The starting design is a 65-residue helical minibinder that rests its second helix against a deazaflavin-dependent nitroreductase from Mycobacteriaceae.

Target sequence: MTDIPDTGTINAFNQSIIDEFRANDGKVGGQFEGADLLLLHTTGAKSGQPRVSPLAYFRIDGKLLVIGSFAGAPVSPAWVHNLRANPAARVEIGTDSFDVTARELPREERDALFAQVAAAASGFAEYQAKTSRVIPLFELIRT

Starting design: SDFEEFLKFLAENIYKSALLMVFQFGMPEDEVIRRMDKSMKKQGISEEERKRRIKAFKEFLKEFQ

Structure prediction before any mutation:
Amino acid sequence: MTDIPDTGTINAFNQSIIDEFRANDGKVGGQFEGADLLLLHTTGAKSGQPRVSPLAYFRIDGKLLVIGSFAGAPVSPAWVHNLRANPAARVEIGTDSFDVTARELPREERDALFAQVAAAASGFAEYQAKTSRVIPLFELIRT
Amino acid sequence: SDFEEFLKFLAENIYKSALLMVFQFGMPEDEVIRRMDKSMKKQGISEEERKRRIKAFKEFLKEFQ
Repeated sequence: MTDIPDTGTINAFNQSIIDEFRANDGKVGGQFEGADLLLLHTTGAKSGQPRVSPLAYFRIDGKLLVIGSFAGAPVSPAWVHNLRANPAARVEIGTDSFDVTARELPREERDALFAQVAAAASGFAEYQAKTSRVIPLFELIRT
Repeated sequence: SDFEEFLKFLAENIYKSALLMVFQFGMPEDEVIRRMDKSMKKQGISEEERKRRIKAFKEFLKEFQ
């Protein structure tokens, strides 16, 4: 079975998406057409270096949310670890760019909002069912 | 070889984007599958072949759980 591409390959694919996002007012075509995407700027938890992660986002109850689902894998994506180490971040959405503080939702609030997300997109419920990891939700709060 | 398998993996455009969507972008699998199917329809891929590729994608993801 073919392995998942390594970090270098993933970074090359991400860079192509980032370039298109910035060139087209936050829109990416092809299979991403119509997707709600943002670019999340974090500080690397270990390296301290700036990182840019393109992510799908959700707006629920006036909150801007990103979800560390990582397809239901037993580990979180790197940007989750980065935000836990340093919640100061920056967001690009559409043509807007602004600073945020990332708030990891406490368990009871996370469970309530995750249920709303999963009601709209059953794939999230399936991801949560595949793992004992509590898939984190982060609210991005404009500062 | 690992290099030849890597080239095969990259050459499958549908899997490349779909893998980024589920792992990097945090998109739900059901949405990603709809987007895969729509893209393949635009390319003229038959319904039977689209179902086969979607099934293969789902099986591929199970091996990384």

Along helix 2, the binder meets the target's Phe13, Gln31 and Phe32 and makes backbone hydrogen bonds to its Ala56 and Ala71. The following loop and the start of helix 3 lie against the target between Ala121 and Lys130. All structures and binding outcomes here are computed predictions, not measurements. Each round makes its swaps in the parent, the best design so far.

Round 1 tries E5N+Q24I+R35Y. The binder's Glu5 has no steady contact, while its Gln24 hydrogen-bonds to the target backbone at Pro54, and its Arg35 at Gln31 and Glu33. Binding-wise, the variant is predicted to be severely impaired. No reliable pose emerges, so the loss of those polar anchors is only a plausible cause.

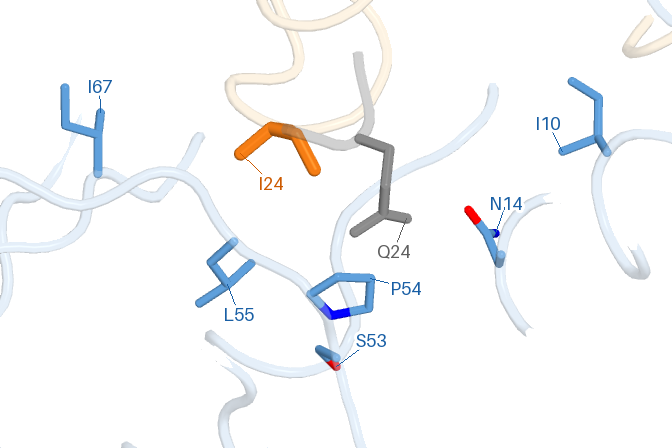
Q24I near target Asn14, Pro54 and Leu55, with the old side chain gray, the new one orange and target residues blue. Here and below, any dashes link polar atoms that lie close in one sampled model; the text follows the consensus of the predictions, so the two can differ.

Round 2 makes D2Y+F3R in helix 1, where neither residue steadily touches the target. The predicted effect on binding is favorable, and this becomes the parent. The new side chains make no steady contact either, but binder Asn13 now meets target Phe13, and the backbone of binder Ile14 bonds to target Gln31. The benefit may come indirectly, through how the binder sits.

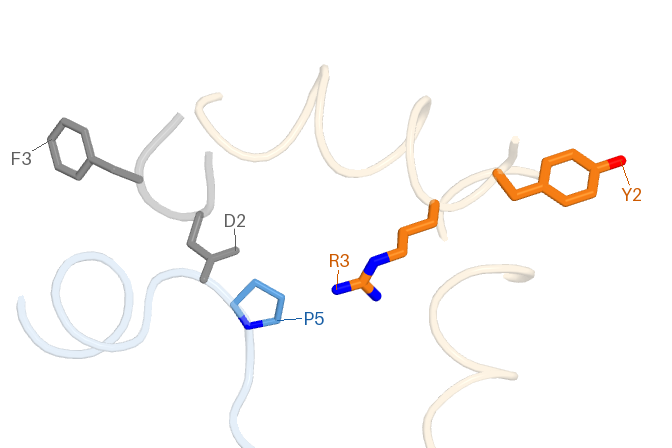
D2Y+F3R near target Pro5, with the old binder laid onto the new pose.

Round 3 brings F6W+F25M+S39Q. Binder Phe6 has no steady partner, Phe25 nestles among the target's Ile17, Phe32, Leu37, Pro54 and Leu55, and binder Ser39 touches target Gln31. Relative to the parent, predicted binding improves, and all three swaps carry forward. Trp6 stays free, Met25 keeps the pocket contacts except Ile17, and Gln39 adds target Gly30. Binder Gln24 gains hydrogen bonds to target Asn14 and Trp79, and binder Glu29 no longer sits close to the like-charged target Glu126. Flexible methionine may let this region settle better, though the credit cannot be divided.

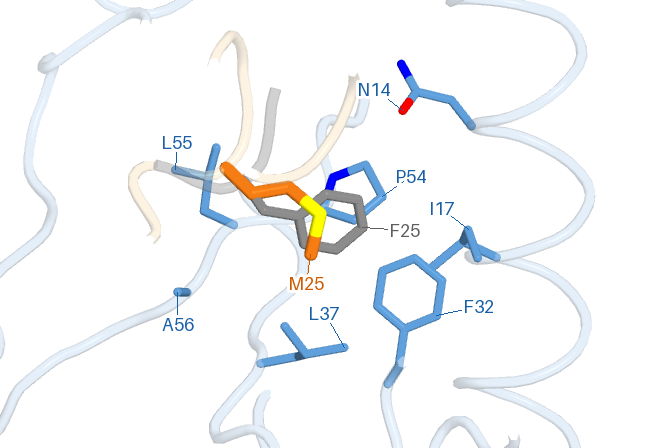
F25M among target Ile17, Phe32, Leu37, Pro54 and Leu55.

Round 4 tests S17A+A18S+F64Y. Binder Ser17 lies against target Phe13, Gln31 and Phe32, while Ala18 grazes target Gln31 and Phe64 rests on target Pro5. Binding-wise, the variant is predicted to be essentially unchanged, so the parent stays. Ser18 bonds to target Gln31 and Tyr64 moves to target Ile4 and Ala73, but binder Glu29 loses its salt bridge to target Lys130. Gains and losses may cancel.

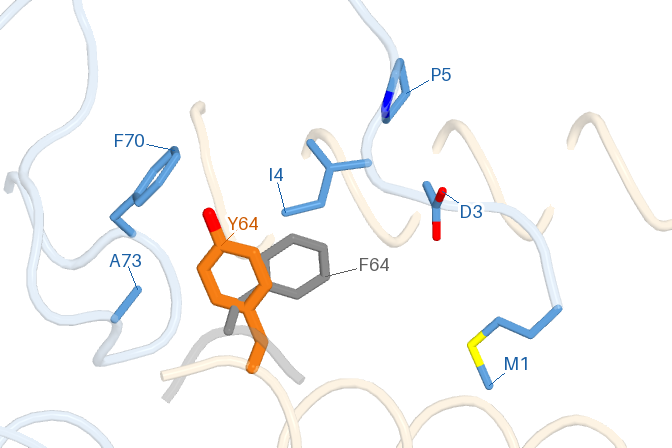
F64Y beside target Ile4, Pro5 and Ala73.

Round 5 combines L20R+M25F+Q39F. Binder Leu20 touches target Phe13, Met25 occupies the hydrophobic pocket, and Gln39 meets target Gly30 and Gln31. The computed effect on binding is strongly unfavorable. Phe39 keeps the same partners and Arg20 adds target Ile10, but Phe25 trades target Leu37 and Leu55 for Ile17, and binder Gln24 loses its bonds to target Asn14 and Pro54. Added bulk, or a charge against nonpolar surface, may displace helix 2.

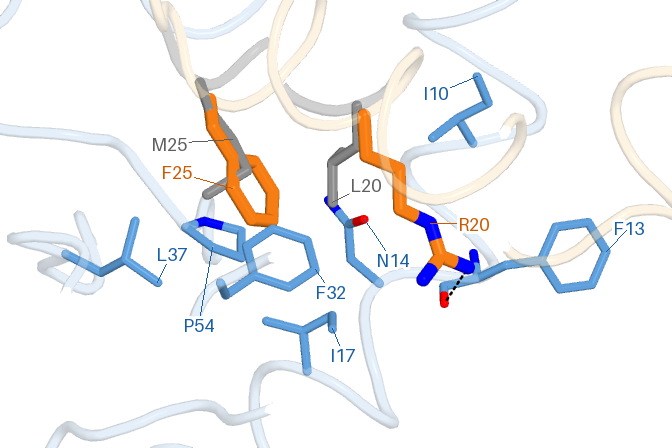
L20R+M25F with target Ile10, Phe13, Ile17 and Phe32.

Round 6 tries F23Y+M36A. Binder Phe23 sits on target Phe70 and Ala71, and binder Met36 only brushes target Gln31. Relative to the parent, predicted binding holds about level. Both replacements keep the same contacts, suggesting that position 23 has room for a hydroxyl and that the long side chain at 36 adds little.

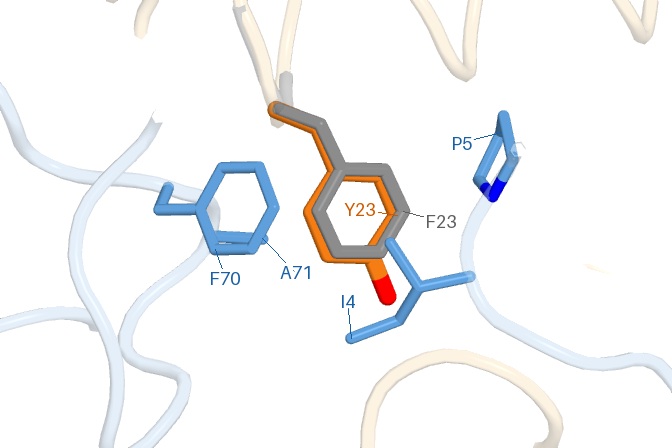
F23Y against target Phe70 and Ala71.

Round 7 applies R3F+M25F+Q39S, restoring three starting residues. Binder Arg3 has no steady contact, Met25 fills the pocket, and Gln39 lies on target Gly30 and Gln31. Binding-wise, the variant is predicted to be impaired. Phe25 gains target Ile17 but loses Leu55, Ser39 gives up target Gly30, and hydrogen bonds to target Gln31 and Pro54 disappear. The swaps seem to undo part of the improved seating.

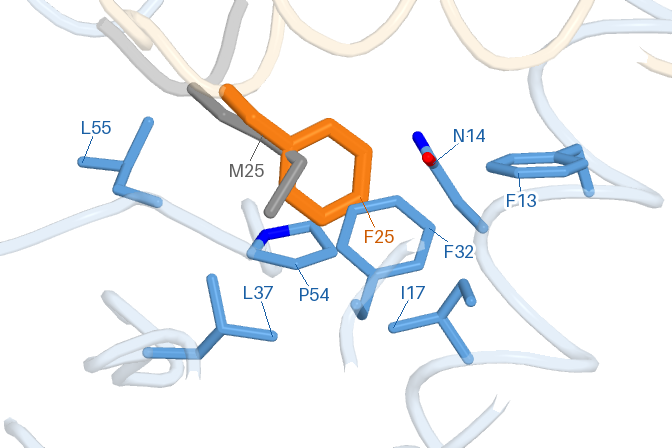
M25F among target Ile17, Phe32, Leu37 and Leu55.

Round 8 makes S17A+P28L+Q39H. Binder Ser17 and Gln39 both touch the target around Gln31, while binder Pro28 rests on target Ala121, Gly123 and Phe124. The predicted effect on binding is roughly neutral. Ala17 and His39 keep their predecessors' partners, and Leu28 adds target Tyr127. That extra nonpolar contact may be offset by losing the salt bridge to target Lys130 and binder Asp30's bond to target Gly123.

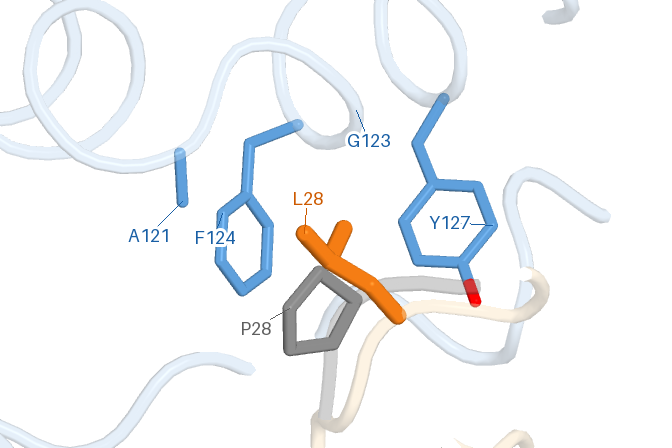
P28L beside target Ala121, Gly123, Phe124 and Tyr127.

Round 9 tests K16L+Q24E+E63D. Binder Lys16 touches target Phe13, Gln24 bonds to target Asn14, Pro54 and Trp79, and binder Glu63 skims target Met1. Relative to the parent, modelled binding stays much the same. Leu16 adds target Pro5, Asp63 has no steady partner, and Glu24 keeps only its backbone bond to Trp79, consistent with losing the amide donor. New helix 1 contacts, including a salt bridge from binder Arg3 to target Glu20, may compensate.

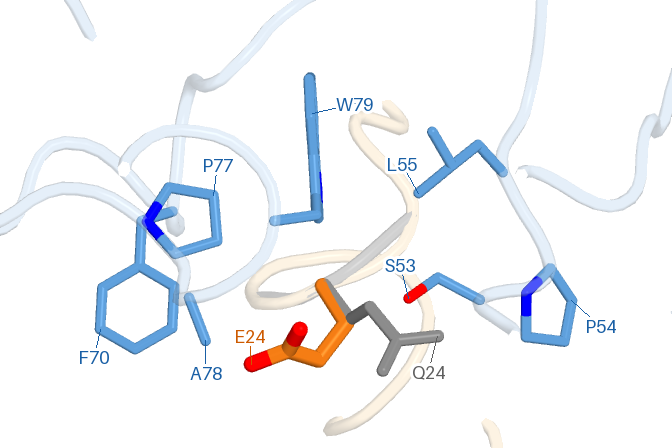
Q24E near target Pro54, Phe70 and Trp79.

Round 10 pairs G26H+R35A. Binder Gly26 lightly touches several target residues, including Ala56 and Ile67, and binder Arg35 bonds to the target backbone at Gln31 and Glu33. Binding-wise, the variant is predicted to be greatly impaired. His26 finds hydrogen bonds to target Phe70 and Trp79, but the binder's Val22 loses its bond to target Ala71, and its Gln24 those to target Pro54 and Trp79. Ala35 makes neither of arginine's bonds. Crowding at 26, the missing anchor at 35, or both could be responsible.

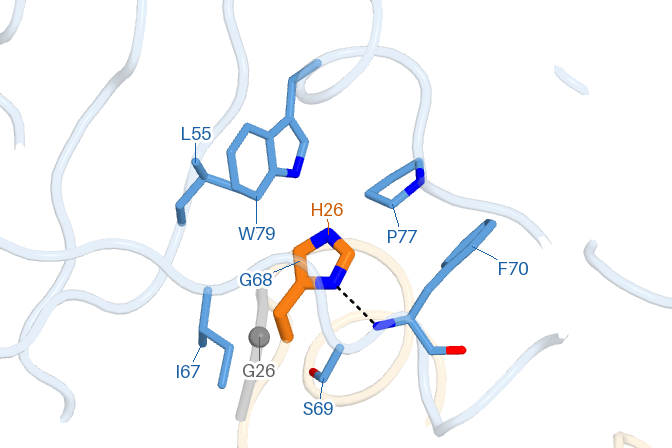
G26H among target Ile67, Phe70, Pro77 and Trp79.

Round 11 brings R3H+K16M+R35F. Binder Arg3 has no steady partner, Lys16 lies on target Phe13, and Arg35 holds the target loop around Glu33. The expected effect on binding is strongly unfavorable. His3 bonds to target Glu20, Met16 shifts to target Pro5, and Phe35 merely rests on target Gln31. A phenyl ring cannot donate hydrogen bonds to backbone carbonyls, which probably contributes to the drop.

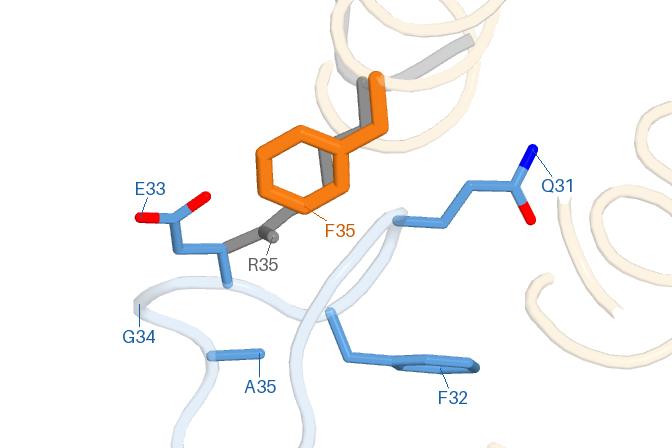
R35F beside the target loop from Gln31 to Ala35.

Round 12 tries M25F+Q39S, changing the binder's pocket methionine and the glutamine on target Gly30 and Gln31. Relative to the parent, predicted binding deteriorates. Phe25 keeps every pocket partner and adds target Ile17, yet binder Gln24 loses its bond to target Trp79 and Ser39 no longer reaches target Gly30. Because binder Trp6 remains, Met25, Gln39 or both appear to have contributed in round 3. Touching more of a pocket need not mean fitting it better.

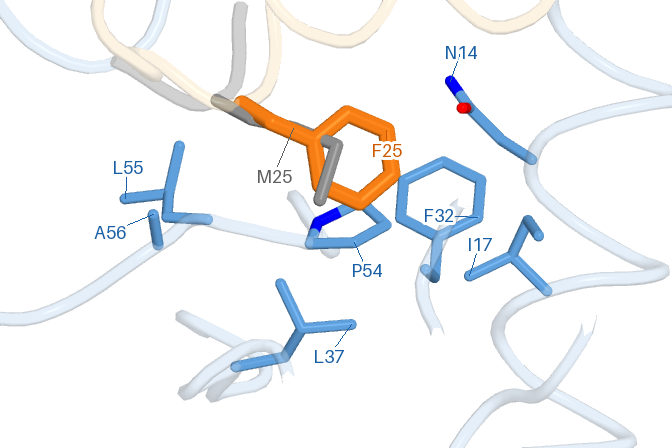
M25F with target Ile17, Phe32, Pro54 and Ala56.

Round 13 makes S17A+L20S. Both binder residues touch target Phe13, and Ser17 also meets target Gln31 and Phe32. Binding-wise, the variant is predicted to be about unchanged. Ala17 lets go of Gln31, while Ser20 stays on Phe13 and bonds to target Asn14. That polar contact may repay the loss of leucine's nonpolar surface.

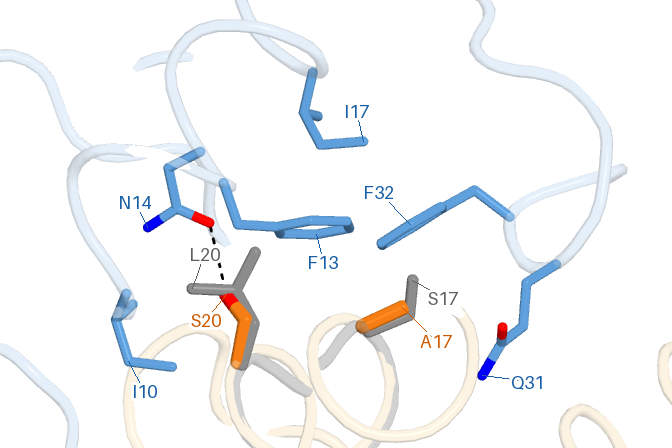
S17A+L20S near target Phe13, Asn14, Gln31 and Phe32.

Round 14 tests S17H+A18R+Q65F. Binder Ser17 sits against target Phe13, Gln31 and Phe32, with binder Ala18 grazing Gln31, and the terminal Gln65 touches target Lys130. The predicted effect on binding is unfavorable. Phe65 adds target Ala71 through Ala73, but His17 retains only Phe32, Arg18 gains nothing, and binder Ile14 loses its bond to Gln31. Larger side chains at 17 and 18 may lift this part of the helix away.

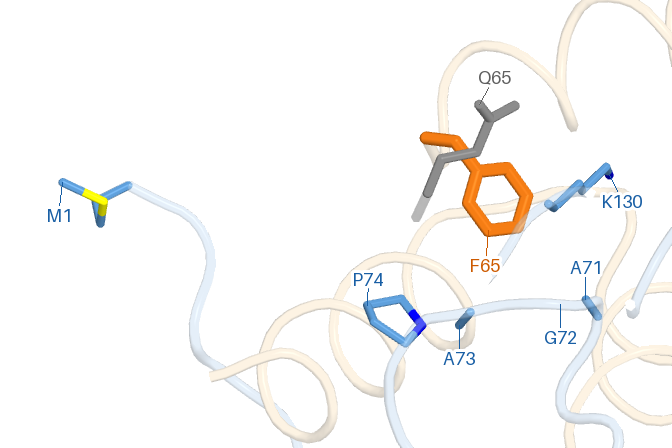
Q65F beside target Ala71, Gly72, Ala73 and Lys130.

Round 15 applies F23Y+F64Y. The first binder ring rests on target Phe70 and Ala71, the second on target Pro5. Relative to the parent, computed binding is little changed. Tyr23 keeps its partners and adds target Ile4, while Tyr64 exchanges Pro5 for Ile4. Both sites seem to accept a hydroxyl without putting it to use.

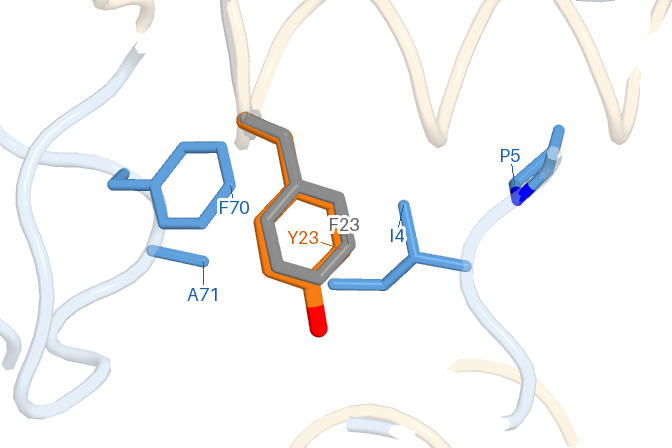
F23Y with target Ile4, Phe70 and Ala71.

Round 16 combines S17D+R35K+F64M. Binder Ser17 touches target Phe13, Gln31 and Phe32, binder Arg35 bonds to target Gln31 and Glu33, and binder Phe64 covers target Pro5. Binding-wise, the variant is predicted to be impaired. Asp17 loses Phe13, Lys35 keeps the bond to Glu33 but not Gln31, and Met64 adds target Asp3 and Ile4. Lysine probably cannot span the loop as arginine's forked tip does, and aspartate may sit poorly beside aromatic rings.

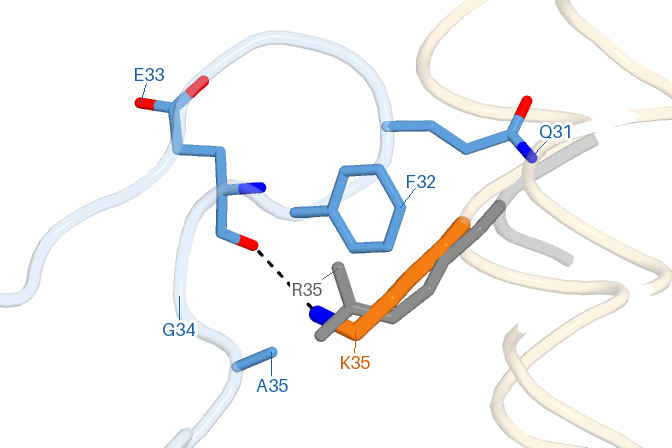
R35K against target Gln31, Glu33 and Ala35.

Round 17 pairs V22Y+M25F. Binder Val22 rests on target Ala71 and shares a backbone hydrogen bond with it, while Met25, in the pocket, has a similar bond to target Ala56. The modelled effect on binding is strongly unfavorable. Both bonds vanish, and although Phe25 stays in the pocket, Tyr22 only skims target Ser69, Phe70 and Tyr127. The added bulk probably holds the two backbones apart.

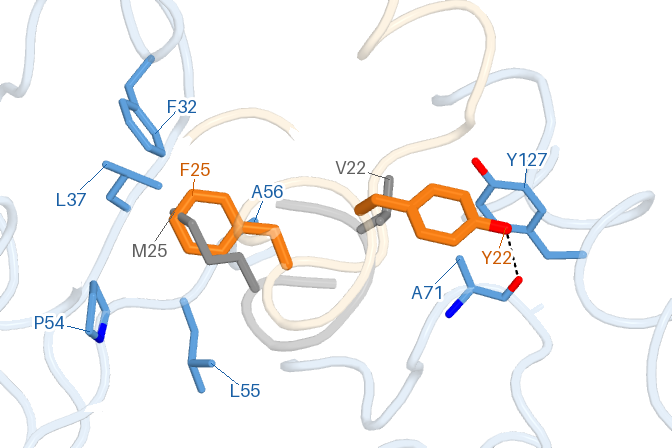
V22Y+M25F near target Phe32, Ala56, Ala71 and Tyr127.

Round 18 tries F23I+P28N+F64Y. Binder Phe23 sits on target Phe70 and Ala71, Pro28 on target Ala121, Gly123 and Phe124, and Phe64 on target Pro5. Relative to the parent, predicted binding deteriorates sharply. Ile23 trades Ala71 for target Ile4, Asn28 loses Gly123, and Tyr64 moves to target Met1, Ile4 and Phe70. Since F64Y is tolerated in rounds 4 and 15, the lost ring at 23 and the polar replacement at 28 are likelier causes.

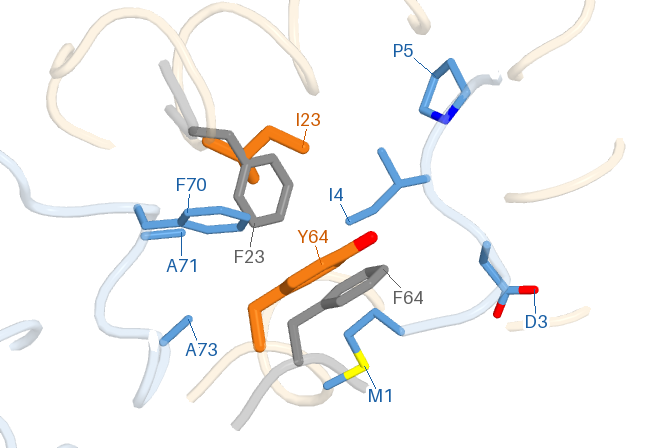
F23I+F64Y with target Met1, Ile4, Phe70 and Ala71.

The best design overall comes from round 3 and carries D2Y+F3R+F6W+F25M+S39Q. It is predicted to bind far better than the start, with a confidently modelled interface.

Final design: SYREEWLKFLAENIYKSALLMVFQMGMPEDEVIRRMDKQMKKQGISEEERKRRIKAFKEFLKEFQ

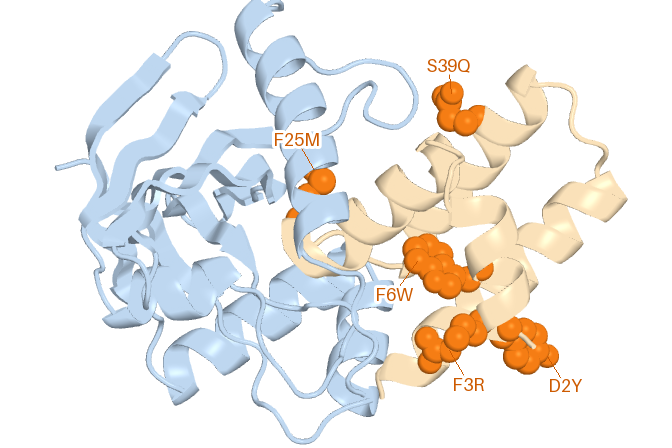
The whole final complex, with the target pale blue, the binder pale orange and side chains that differ from the start as orange spheres.

The predictions favor a binder whose backbone closely approaches target Ala71 and Ala56 at binder positions 22 and 25. That goes with a compact valine at 22, phenylalanine or tyrosine at 23 against target Phe70, and glycine at 26. Methionine in the hydrophobic pocket at 25 and glutamine at 39 are favored as a pair. Glutamine at 24 supplies hydrogen bonds, though glutamate is tolerated alongside other swaps. Arginine at 35 suits the target's backbone at Gln31 and Glu33, and every variant replacing it fares worse, although none changes it alone. Proline or leucine fits at 28, and Tyr2 with Arg3 seems to help indirectly.

The predictions argue against added bulk at 17, 18, 22, 25 and 26, against new charges beside target Phe13, and against pairing isoleucine at 23 with asparagine at 28, all inferred from combined swaps. Extra contacts at the rim bring no clear predicted gain, so the priority is to keep helix 2 seated and the hydrogen bonds to the target's backbone intact.